Reading mutations in a minibinder against a bacterial PilZ domain protein

A phenylalanine near the end of the target chain marks one edge of this site, offering a broad aromatic face beside a run of charged helical residues. The target is a bacterial PilZ domain-containing protein, and the binder is a helical miniprotein of 65 residues. Nothing here is measured: structures and binding effects alike come from computation.

Target: MKEKGKATAGYDKNKIIRQVFRLPIDERDNVSIKINGASYDVINIGTNGVGLLIDSDVPFSVDQPLPSIELHLDKDLLKLKGRVVHVSPREFQLICGIEFITPSKKDAEKIMQFLRRHRESLFGEI

Starting binder: SEEEEREEARRVAKALFDILLELEVLEVIGEGDSDEIVRKKKMIYEALASGDLEDQKEALKILQQ

Structure prediction before any mutation:
């Protein structure tokens, strides 16, 4: 059922309700990832996953399980399992979305604390 | 004053964002009422997107009760 008073265009209830916040990452944010021993560039991170920018010859496929993810967030190291949820082209590279599979409460809280530490630039202070 | 209003706006937005993150942890680990989590996240997103301090303060008040 559509929301009362909403314009017909521009509002997708399922996208808004189901999206998890993703913080854009740049080189200053002290994030690195290894997947099966190889390093990749992280472009965003949220509580349930990460986005990567990868070379076009990297053989990630949608639904591929990733049993060994090492995620470095500042001083924390998280060992996670995941799954590739999308791969889309971007010029000479690919954008790869990864969803974590059943992260522990401790690991999810470490990601949350990282997001809280690195969100300050969104508010233009400190 | 304008400085006081800007400071309050930042404080309120940060508080809403912190609640959003806590809700997302619950969602990811599968704890709590999923329908209620979705409803609260929507309230936070709409309040933050509005850019209106009074809407954000109202959302925060509801979420903290």
């Amino acid at each position: 059922m559509k929301e009362k008073g909403k314009a017909t265009a521009g509002y997708d209830k399922n996208k808004i309700i189901r999206q998890v916040f993703r913080l854009p990452i740049d080189e200053r944010d002290n994030v690195s990832i290894k997947i099966n021993g190889a390093s990749y560039d992280v472009i965003n991170i949220g509580t349930n996953g990460v986005g990567l920018l990868i070379d076009s010859d990297v053989p990630f496929s949608v639904d591929q399980p990733l049993p060994s993810i090492e995620l470095h967030l500042d001083k924390d190291l998280l060992k996670l399992k995941g799954r590739v949820v999308h791969v889309s082209p971007r010029e000479f590279q690919l954008i790869c979305g990864i969803e974590f599979i059943t992260p522990s409460k401790k690991d999810a809280e470490k990601i949350m604390q990282f997001l809280r530490r690195h969100r300050e630039s969104l508010f233009g202070e400190i | 004053s304008e400085e006081e209003e800007r400071e309050e706006a930042r404080r309120v937005a940060k508080a809403l964002f912190d609640i959003l993150l806590e809700l997302e942890v619950l969602e990811v680990i599968g704890e709590g009422d999923s329908d209620e989590i979705v409803r609260k996240k929507k309230m936070i997103y709409e309040a933050l997107a509005s850019g209106d301090l009074e809407d954000q303060k109202e959302a925060l008040k509801i979420l903290q009760q």

That phenylalanine is the target's Phe123. The binder's first helix runs from it, past the target's Arg119, Arg116 and Met112, to Lys105, while the second helix meets target residues around Ile17 and Phe21. Every mutation is in the binder, and each variant is compared with the parent, the best design so far.

What does Asp18→Gln/Val28→Ala do in the first helix? Prediction: binding is essentially unchanged. Gln18 trades salt bridges with the target's Arg116 and Arg119 for a hydrogen bond to Arg116. The small Ala28 keeps the target's Asn48 but no longer reaches Thr47 or Pro103. The contacts do not explain why these losses cost so little.

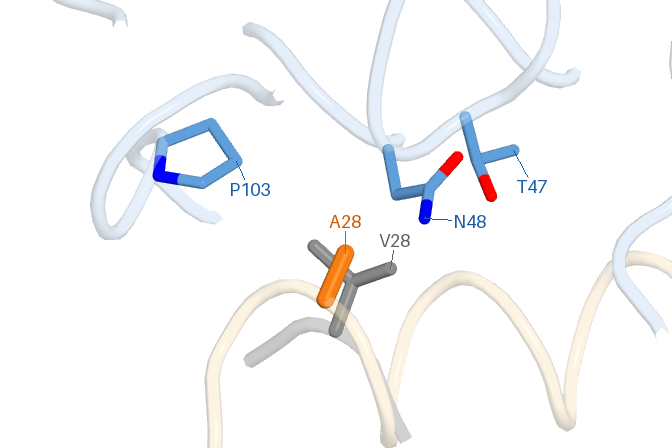
Val28→Ala near the target's Thr47, Asn48 and Pro103, with the old side chain gray, the new one orange and target residues blue. The close-ups each come from a single predicted structure, whose polar contacts are dashed; a bond that most other predictions lack is treated as absent in the text.

How does Leu20→Lys, in the same helix, fare? Prediction: it ranks better and becomes the parent. Leucine only grazes the target's Phe21, and lysine lightly brushes Gln19, Val20 and Phe21. The binder shifts, its Glu24 gaining a hydrogen bond to the target's Thr47 while its Val38, Lys41 and Tyr45 lose their original contacts. The benefit may come from the new seating more than from lysine's own contacts.

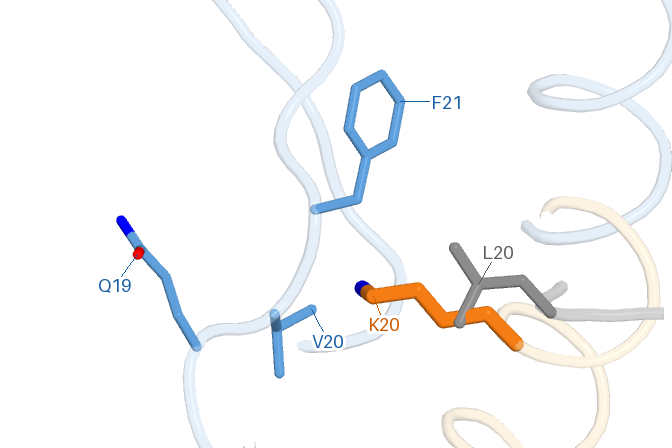
Leu20→Lys beside the target's Gln19, Val20 and Phe21.

What about Phe17→Ile/Glu24→Val, both in the first helix? Prediction: the variant scores far below the parent, with no reliable bound arrangement. Phe17 lies against the target's Phe21, Arg119, Leu122 and Phe123, and Glu24 hydrogen-bonds to Thr47 and the Phe21 backbone. An aromatic ring and a polar anchor vanish together, and either loss could be responsible.

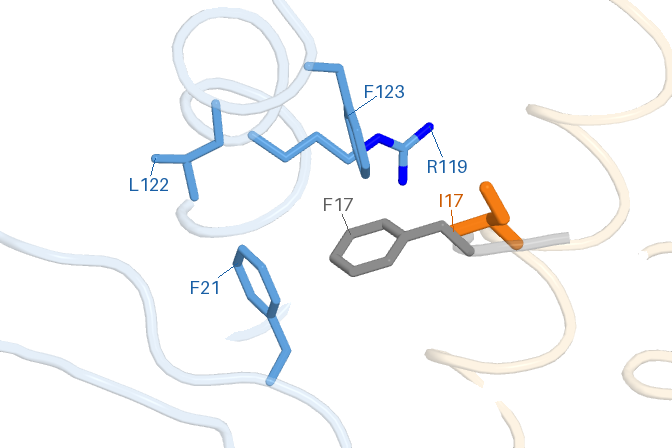
Phe17→Ile with the target's Phe21, Arg119, Leu122 and Phe123.

And Arg10→Val, early in that helix? Prediction: it ranks about level. Both side chains rest on the target's Phe123, suggesting that this contact needs nonpolar surface more than charge.

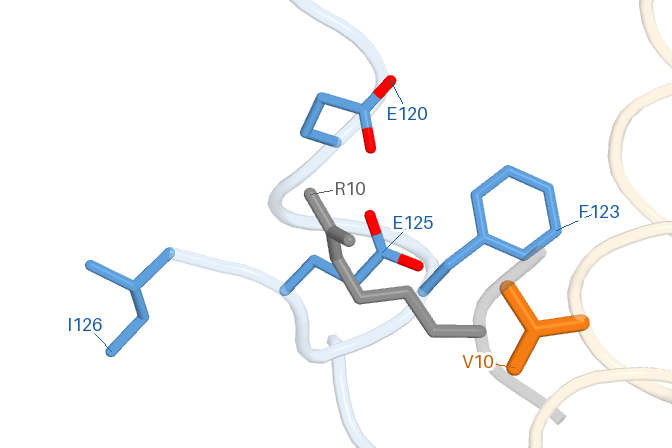
Arg10→Val near the target's Glu120, Phe123, Glu125 and Ile126.

What follows from Lys14→Glu/Phe17→Ile? Prediction: the pair is expected to hurt. Glu14 still lies against the target's Arg119 and Phe123 but cannot keep lysine's salt bridge to Glu120. Ile17 leaves the cluster around the target's Phe21 and Phe123 and meets Ile16 and Val20 instead. Both changes plausibly contribute.

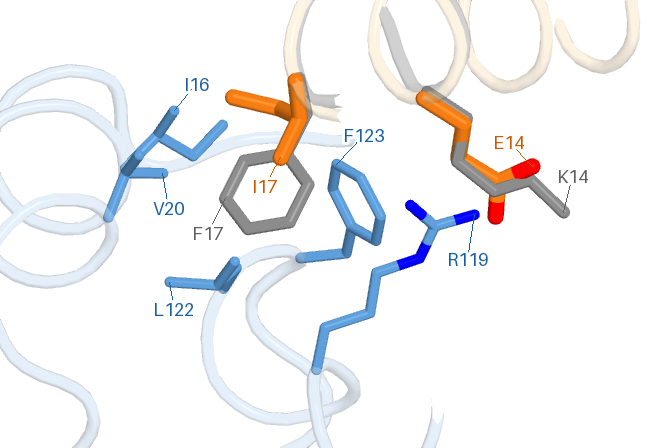
Lys14→Glu/Phe17→Ile, the old binder overlaid on the new pose, with the target's Ile16, Val20, Arg119, Leu122 and Phe123.

Where does Glu24→Arg/Ala49→Glu lead? Prediction: binding is greatly reduced, and the model cannot place the binder with confidence. Ala49, in the second helix, has no stable target contact, whereas Glu24 accepts hydrogen bonds that arginine is ill suited to take over. That makes position 24 the likelier cause, though it is not isolated.

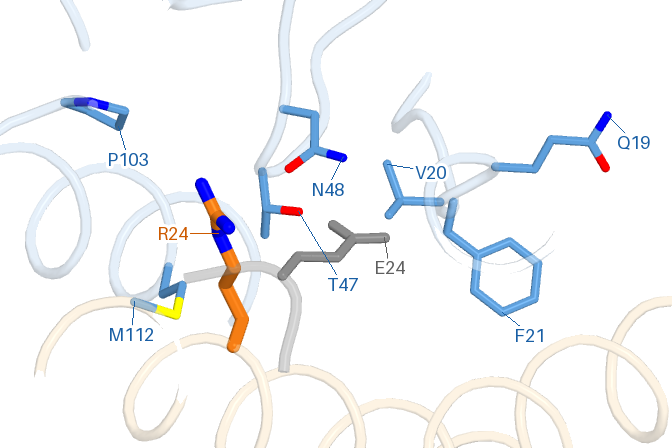
Glu24→Arg among the target's Gln19, Val20, Phe21, Thr47, Asn48, Pro103 and Met112.

What happens with Lys41→Leu/Ala49→Phe in the second helix? Prediction: it ranks far worse, leaving the pose uncertain. Neither original residue touches the target steadily in this parent, so lost contacts offer no explanation. The added hydrophobic bulk might disturb the binder's own packing.

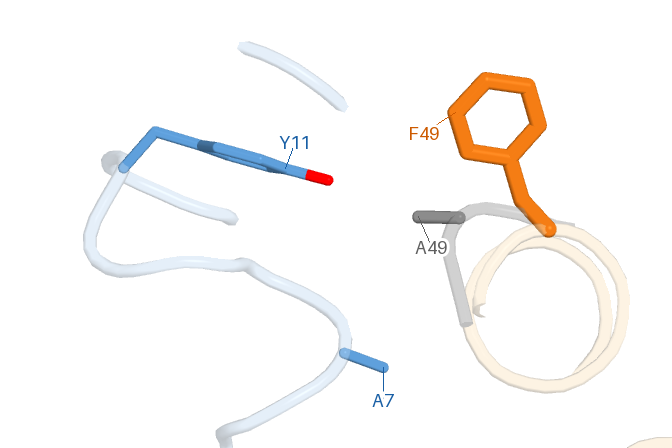
Ala49→Phe, overlaid on the parent's pose, near the target's Ala7 and Tyr11.

How about Lys14→Phe/Lys41→His, one in each of the first two helices? Prediction: the variant falls far below the parent and yields no trustworthy complex. Phenylalanine replaces a flexible, salt-bridging chain with a rigid ring beside the target's Arg119, Glu120 and Phe123. Crowding is possible, but position 41 also changes in the preceding variant and may matter as much.

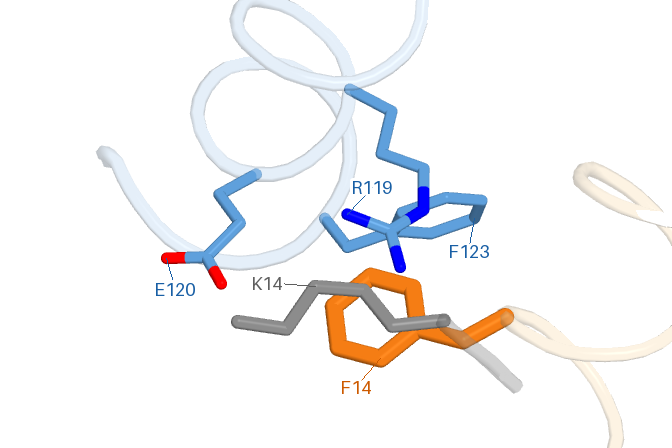
Lys14→Phe beside the target's Arg119, Glu120 and Phe123.

What does one extra methylene do in Asp18→Glu? Prediction: it impairs binding severely. Glu18 keeps the salt bridge to the target's Arg116, loses the one to Arg119 and approaches the like-charged Glu120. The binder's Lys14 and Phe17 also lose touch with the target's Arg119 and Leu122, respectively. Since neutral glutamine is tolerated in an earlier pair, misplaced negative charge seems a better explanation than length or the lost bridge alone.

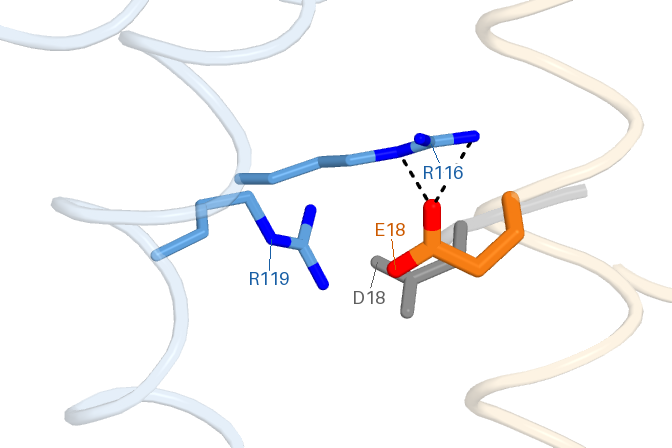
Asp18→Glu facing the target's Arg116 and Arg119.

And Lys14→Leu/Asp52→Glu? Prediction: binding stays about the same. Leu14 keeps the contacts with the target's Arg119 and Phe123 while giving up the Glu120 salt bridge, which therefore looks dispensable. Position 52, in a binder loop, has no lasting target contact either way.

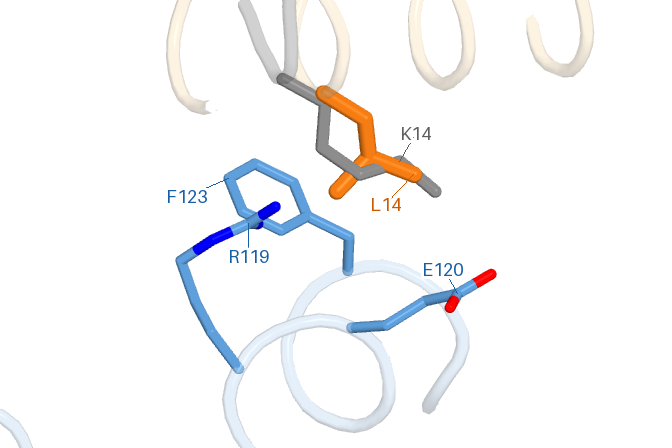
Lys14→Leu with the target's Arg119, Glu120 and Phe123.

What comes of Ile29→Gln, at the end of the first helix? Prediction: it is expected to hurt badly. Gln29 still lies against the target's Lys105 and adds a hydrogen bond to the Pro103 backbone, but the binder shifts and its Glu22 loses the target's Met112. A nonpolar side chain probably suits the hydrocarbon stem of Lys105 better, and the new hydrogen bond does not compensate.

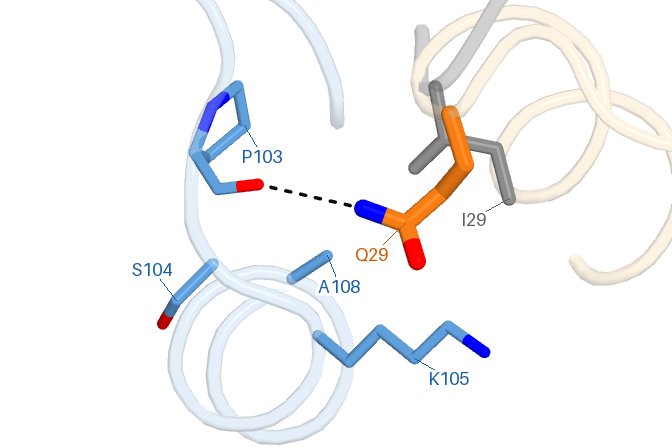
Ile29→Gln near the target's Pro103, Ser104, Lys105 and Ala108.

How does Leu26→Met/Asp55→Glu, in the first and third helices, compare? Prediction: it scores above the parent and replaces it. Neither position contacts the target steadily, before or after, but the binder's loop residue Glu31 gains a salt bridge to the target's Lys105. The effect appears indirect and cannot be assigned to either mutation.

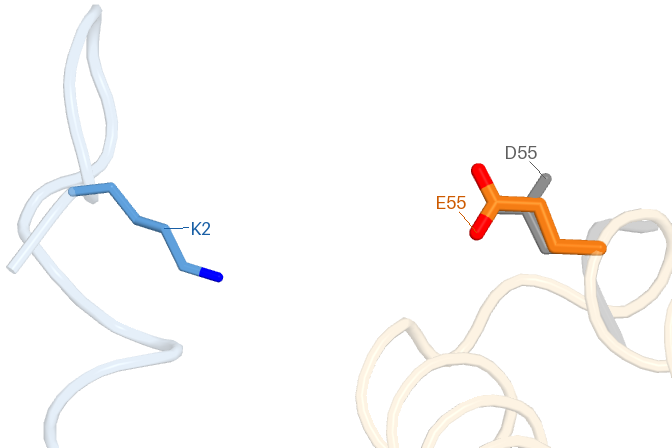
Asp55→Glu with the target's Lys2.

What about Phe17→Tyr/Val28→Ile? Prediction: binding is improved, and both are carried forward. Tyr17 keeps the ring's contacts with the target's Phe21, Arg119, Leu122 and Phe123, and Ile28 retains Thr47, Asn48 and Pro103. As the pose adjusts, the binder's Lys14 settles against the target's Glu120, while its Glu24 releases Val20 and the Phe21 backbone. Slightly larger side chains may fill the same spaces better, though their shares cannot be separated.

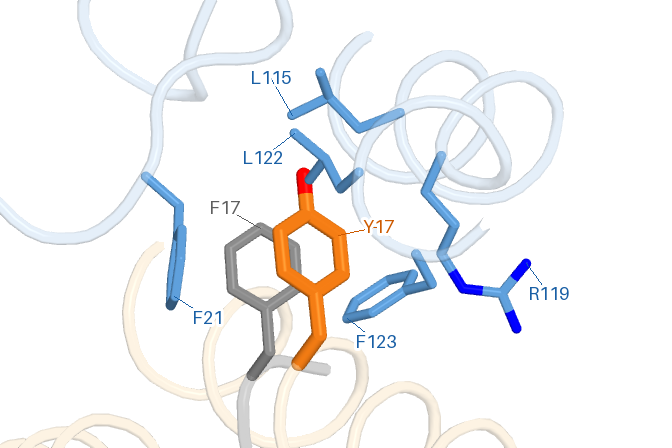
Phe17→Tyr among the target's Phe21, Leu115, Arg119, Leu122 and Phe123.

Where does Lys14→Met/Ile29→Val land? Prediction: about level with the parent. Met14, like leucine, covers the target's Arg119 and Phe123 without engaging Glu120. Val29 preserves a nonpolar contact with the target's Lys105.

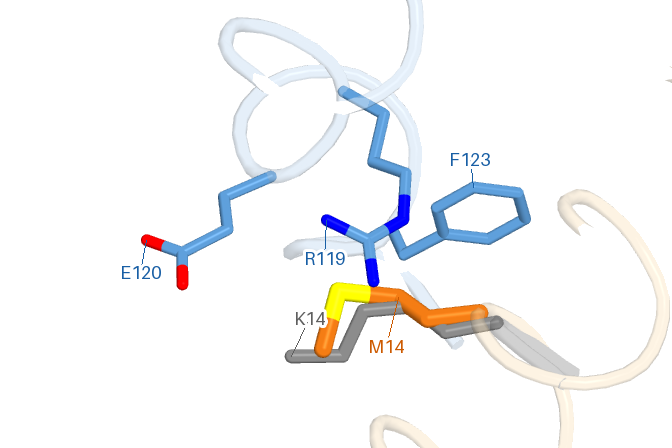
Lys14→Met beside the target's Arg119, Glu120 and Phe123.

And Ile29→Val alone? Prediction: binding is again essentially unchanged. Valine still meets the target's Lys105, so the smaller branched side chain seems sufficient. Farther along the helix, the binder's Arg10 slips off the target's Phe123 and its Lys14 stops packing against Glu120, at no evident cost.

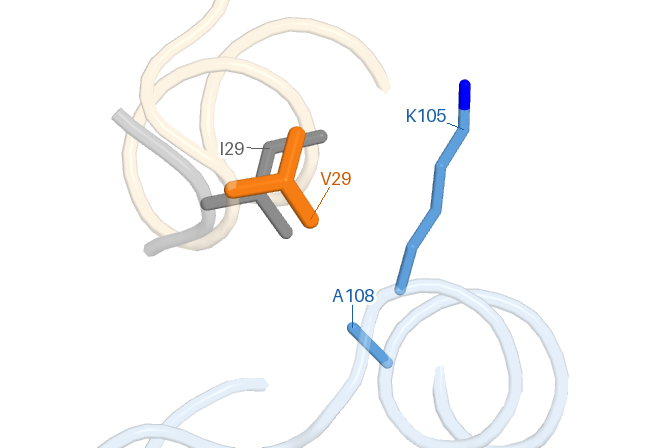
Ile29→Val near the target's Lys105 and Ala108.

What does Asp18→Leu/Leu48→Asp do? Prediction: it ranks far worse, and no dependable pose emerges. Leucine offers no polar partner to the target's Arg116 and Arg119, while aspartate puts a charge where the second helix touches the target's Phe21. Either mismatch could account for the result.

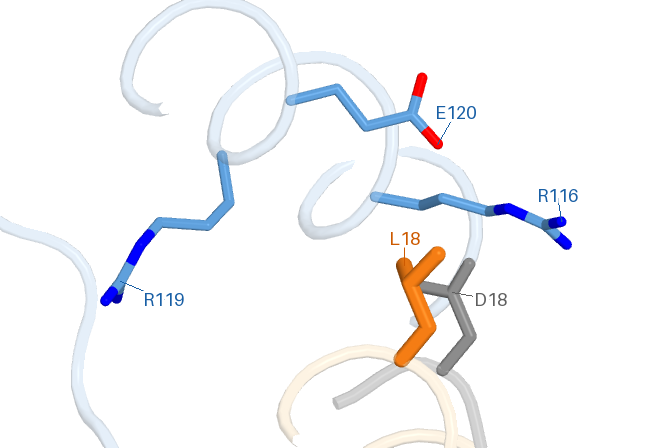
Asp18→Leu with the target's Arg116, Arg119 and Glu120.

How does Arg11→Glu/Tyr45→Met fare? Prediction: it neither helps nor hurts appreciably. Position 11, in the first helix, makes no steady target contact with either charge. In the second helix, Met45 meets the target's Ile17 where tyrosine meets Ile16, exchanging one hydrophobic contact for another.

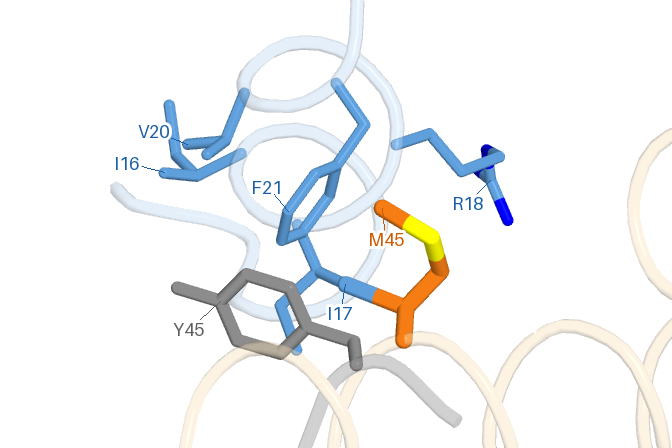
Tyr45→Met near the target's Ile16, Ile17, Arg18, Val20 and Phe21.

What follows from Glu24→Tyr/Ile29→Leu? Prediction: the variant scores far below the parent. Tyr24 hydrogen-bonds to the backbone of the target's Thr47 and reaches Ala108, while Leu29 stays on Lys105. The binder moves, its Val25 losing the target's Ala108 and its Ile28 exchanging Thr47 for Ala108. The bulky ring may displace the helix, although leucine's different branching could contribute.

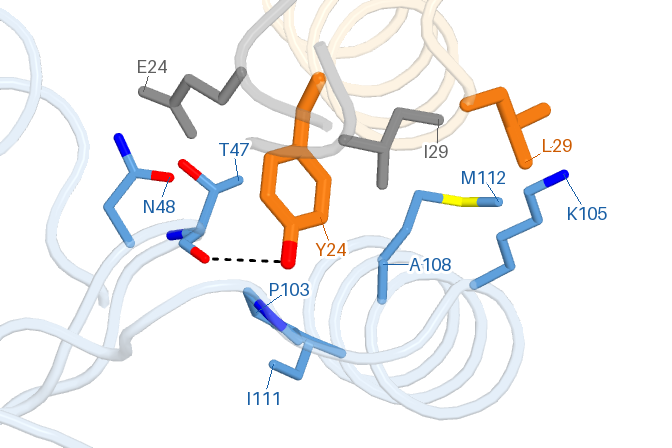
Glu24→Tyr/Ile29→Leu among the target's Thr47, Asn48, Pro103, Lys105, Ala108, Ile111 and Met112.

The best design carries Phe17→Tyr/Leu20→Lys/Leu26→Met/Val28→Ile/Asp55→Glu. It ranks far better than the start, and its interface is predicted with confidence.

Final binder: SEEEEREEARRVAKALYDIKLELEVMEIIGEGDSDEIVRKKKMIYEALASGDLEEQKEALKILQQ

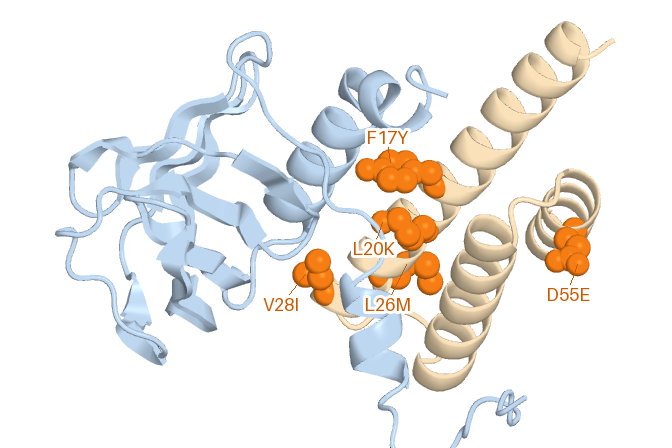
The final complex, with the target pale blue, the binder pale orange and side chains that differ from the start as orange spheres.

So what does this target want? The predictions favor a helix with an aromatic ring at binder position 17, among the target's Phe21, Leu122 and Phe123, and a short acid, Asp18, facing the target's Arg116 and Arg119. They favor Lys20 and retaining Glu24 beside the target's Thr47, although every replacement of Glu24 comes with a second mutation. The binder's Leu21 and Val25, never varied, cover the target's Met112, and branched nonpolar residues at 28 and 29 suit the target's Pro103 and Lys105. Binder positions 10 and 45 accept other nonpolar side chains, and 14 accepts leucine or methionine.

The clearest things to avoid are glutamate at 18 and glutamine at 29, each predicted to do great harm alone. Paired mutations also caution against isoleucine at 17, glutamate or phenylalanine at 14, leucine at 18, aspartate at 48, and changes at 41 and 49, even though those two make no steady contact with the target.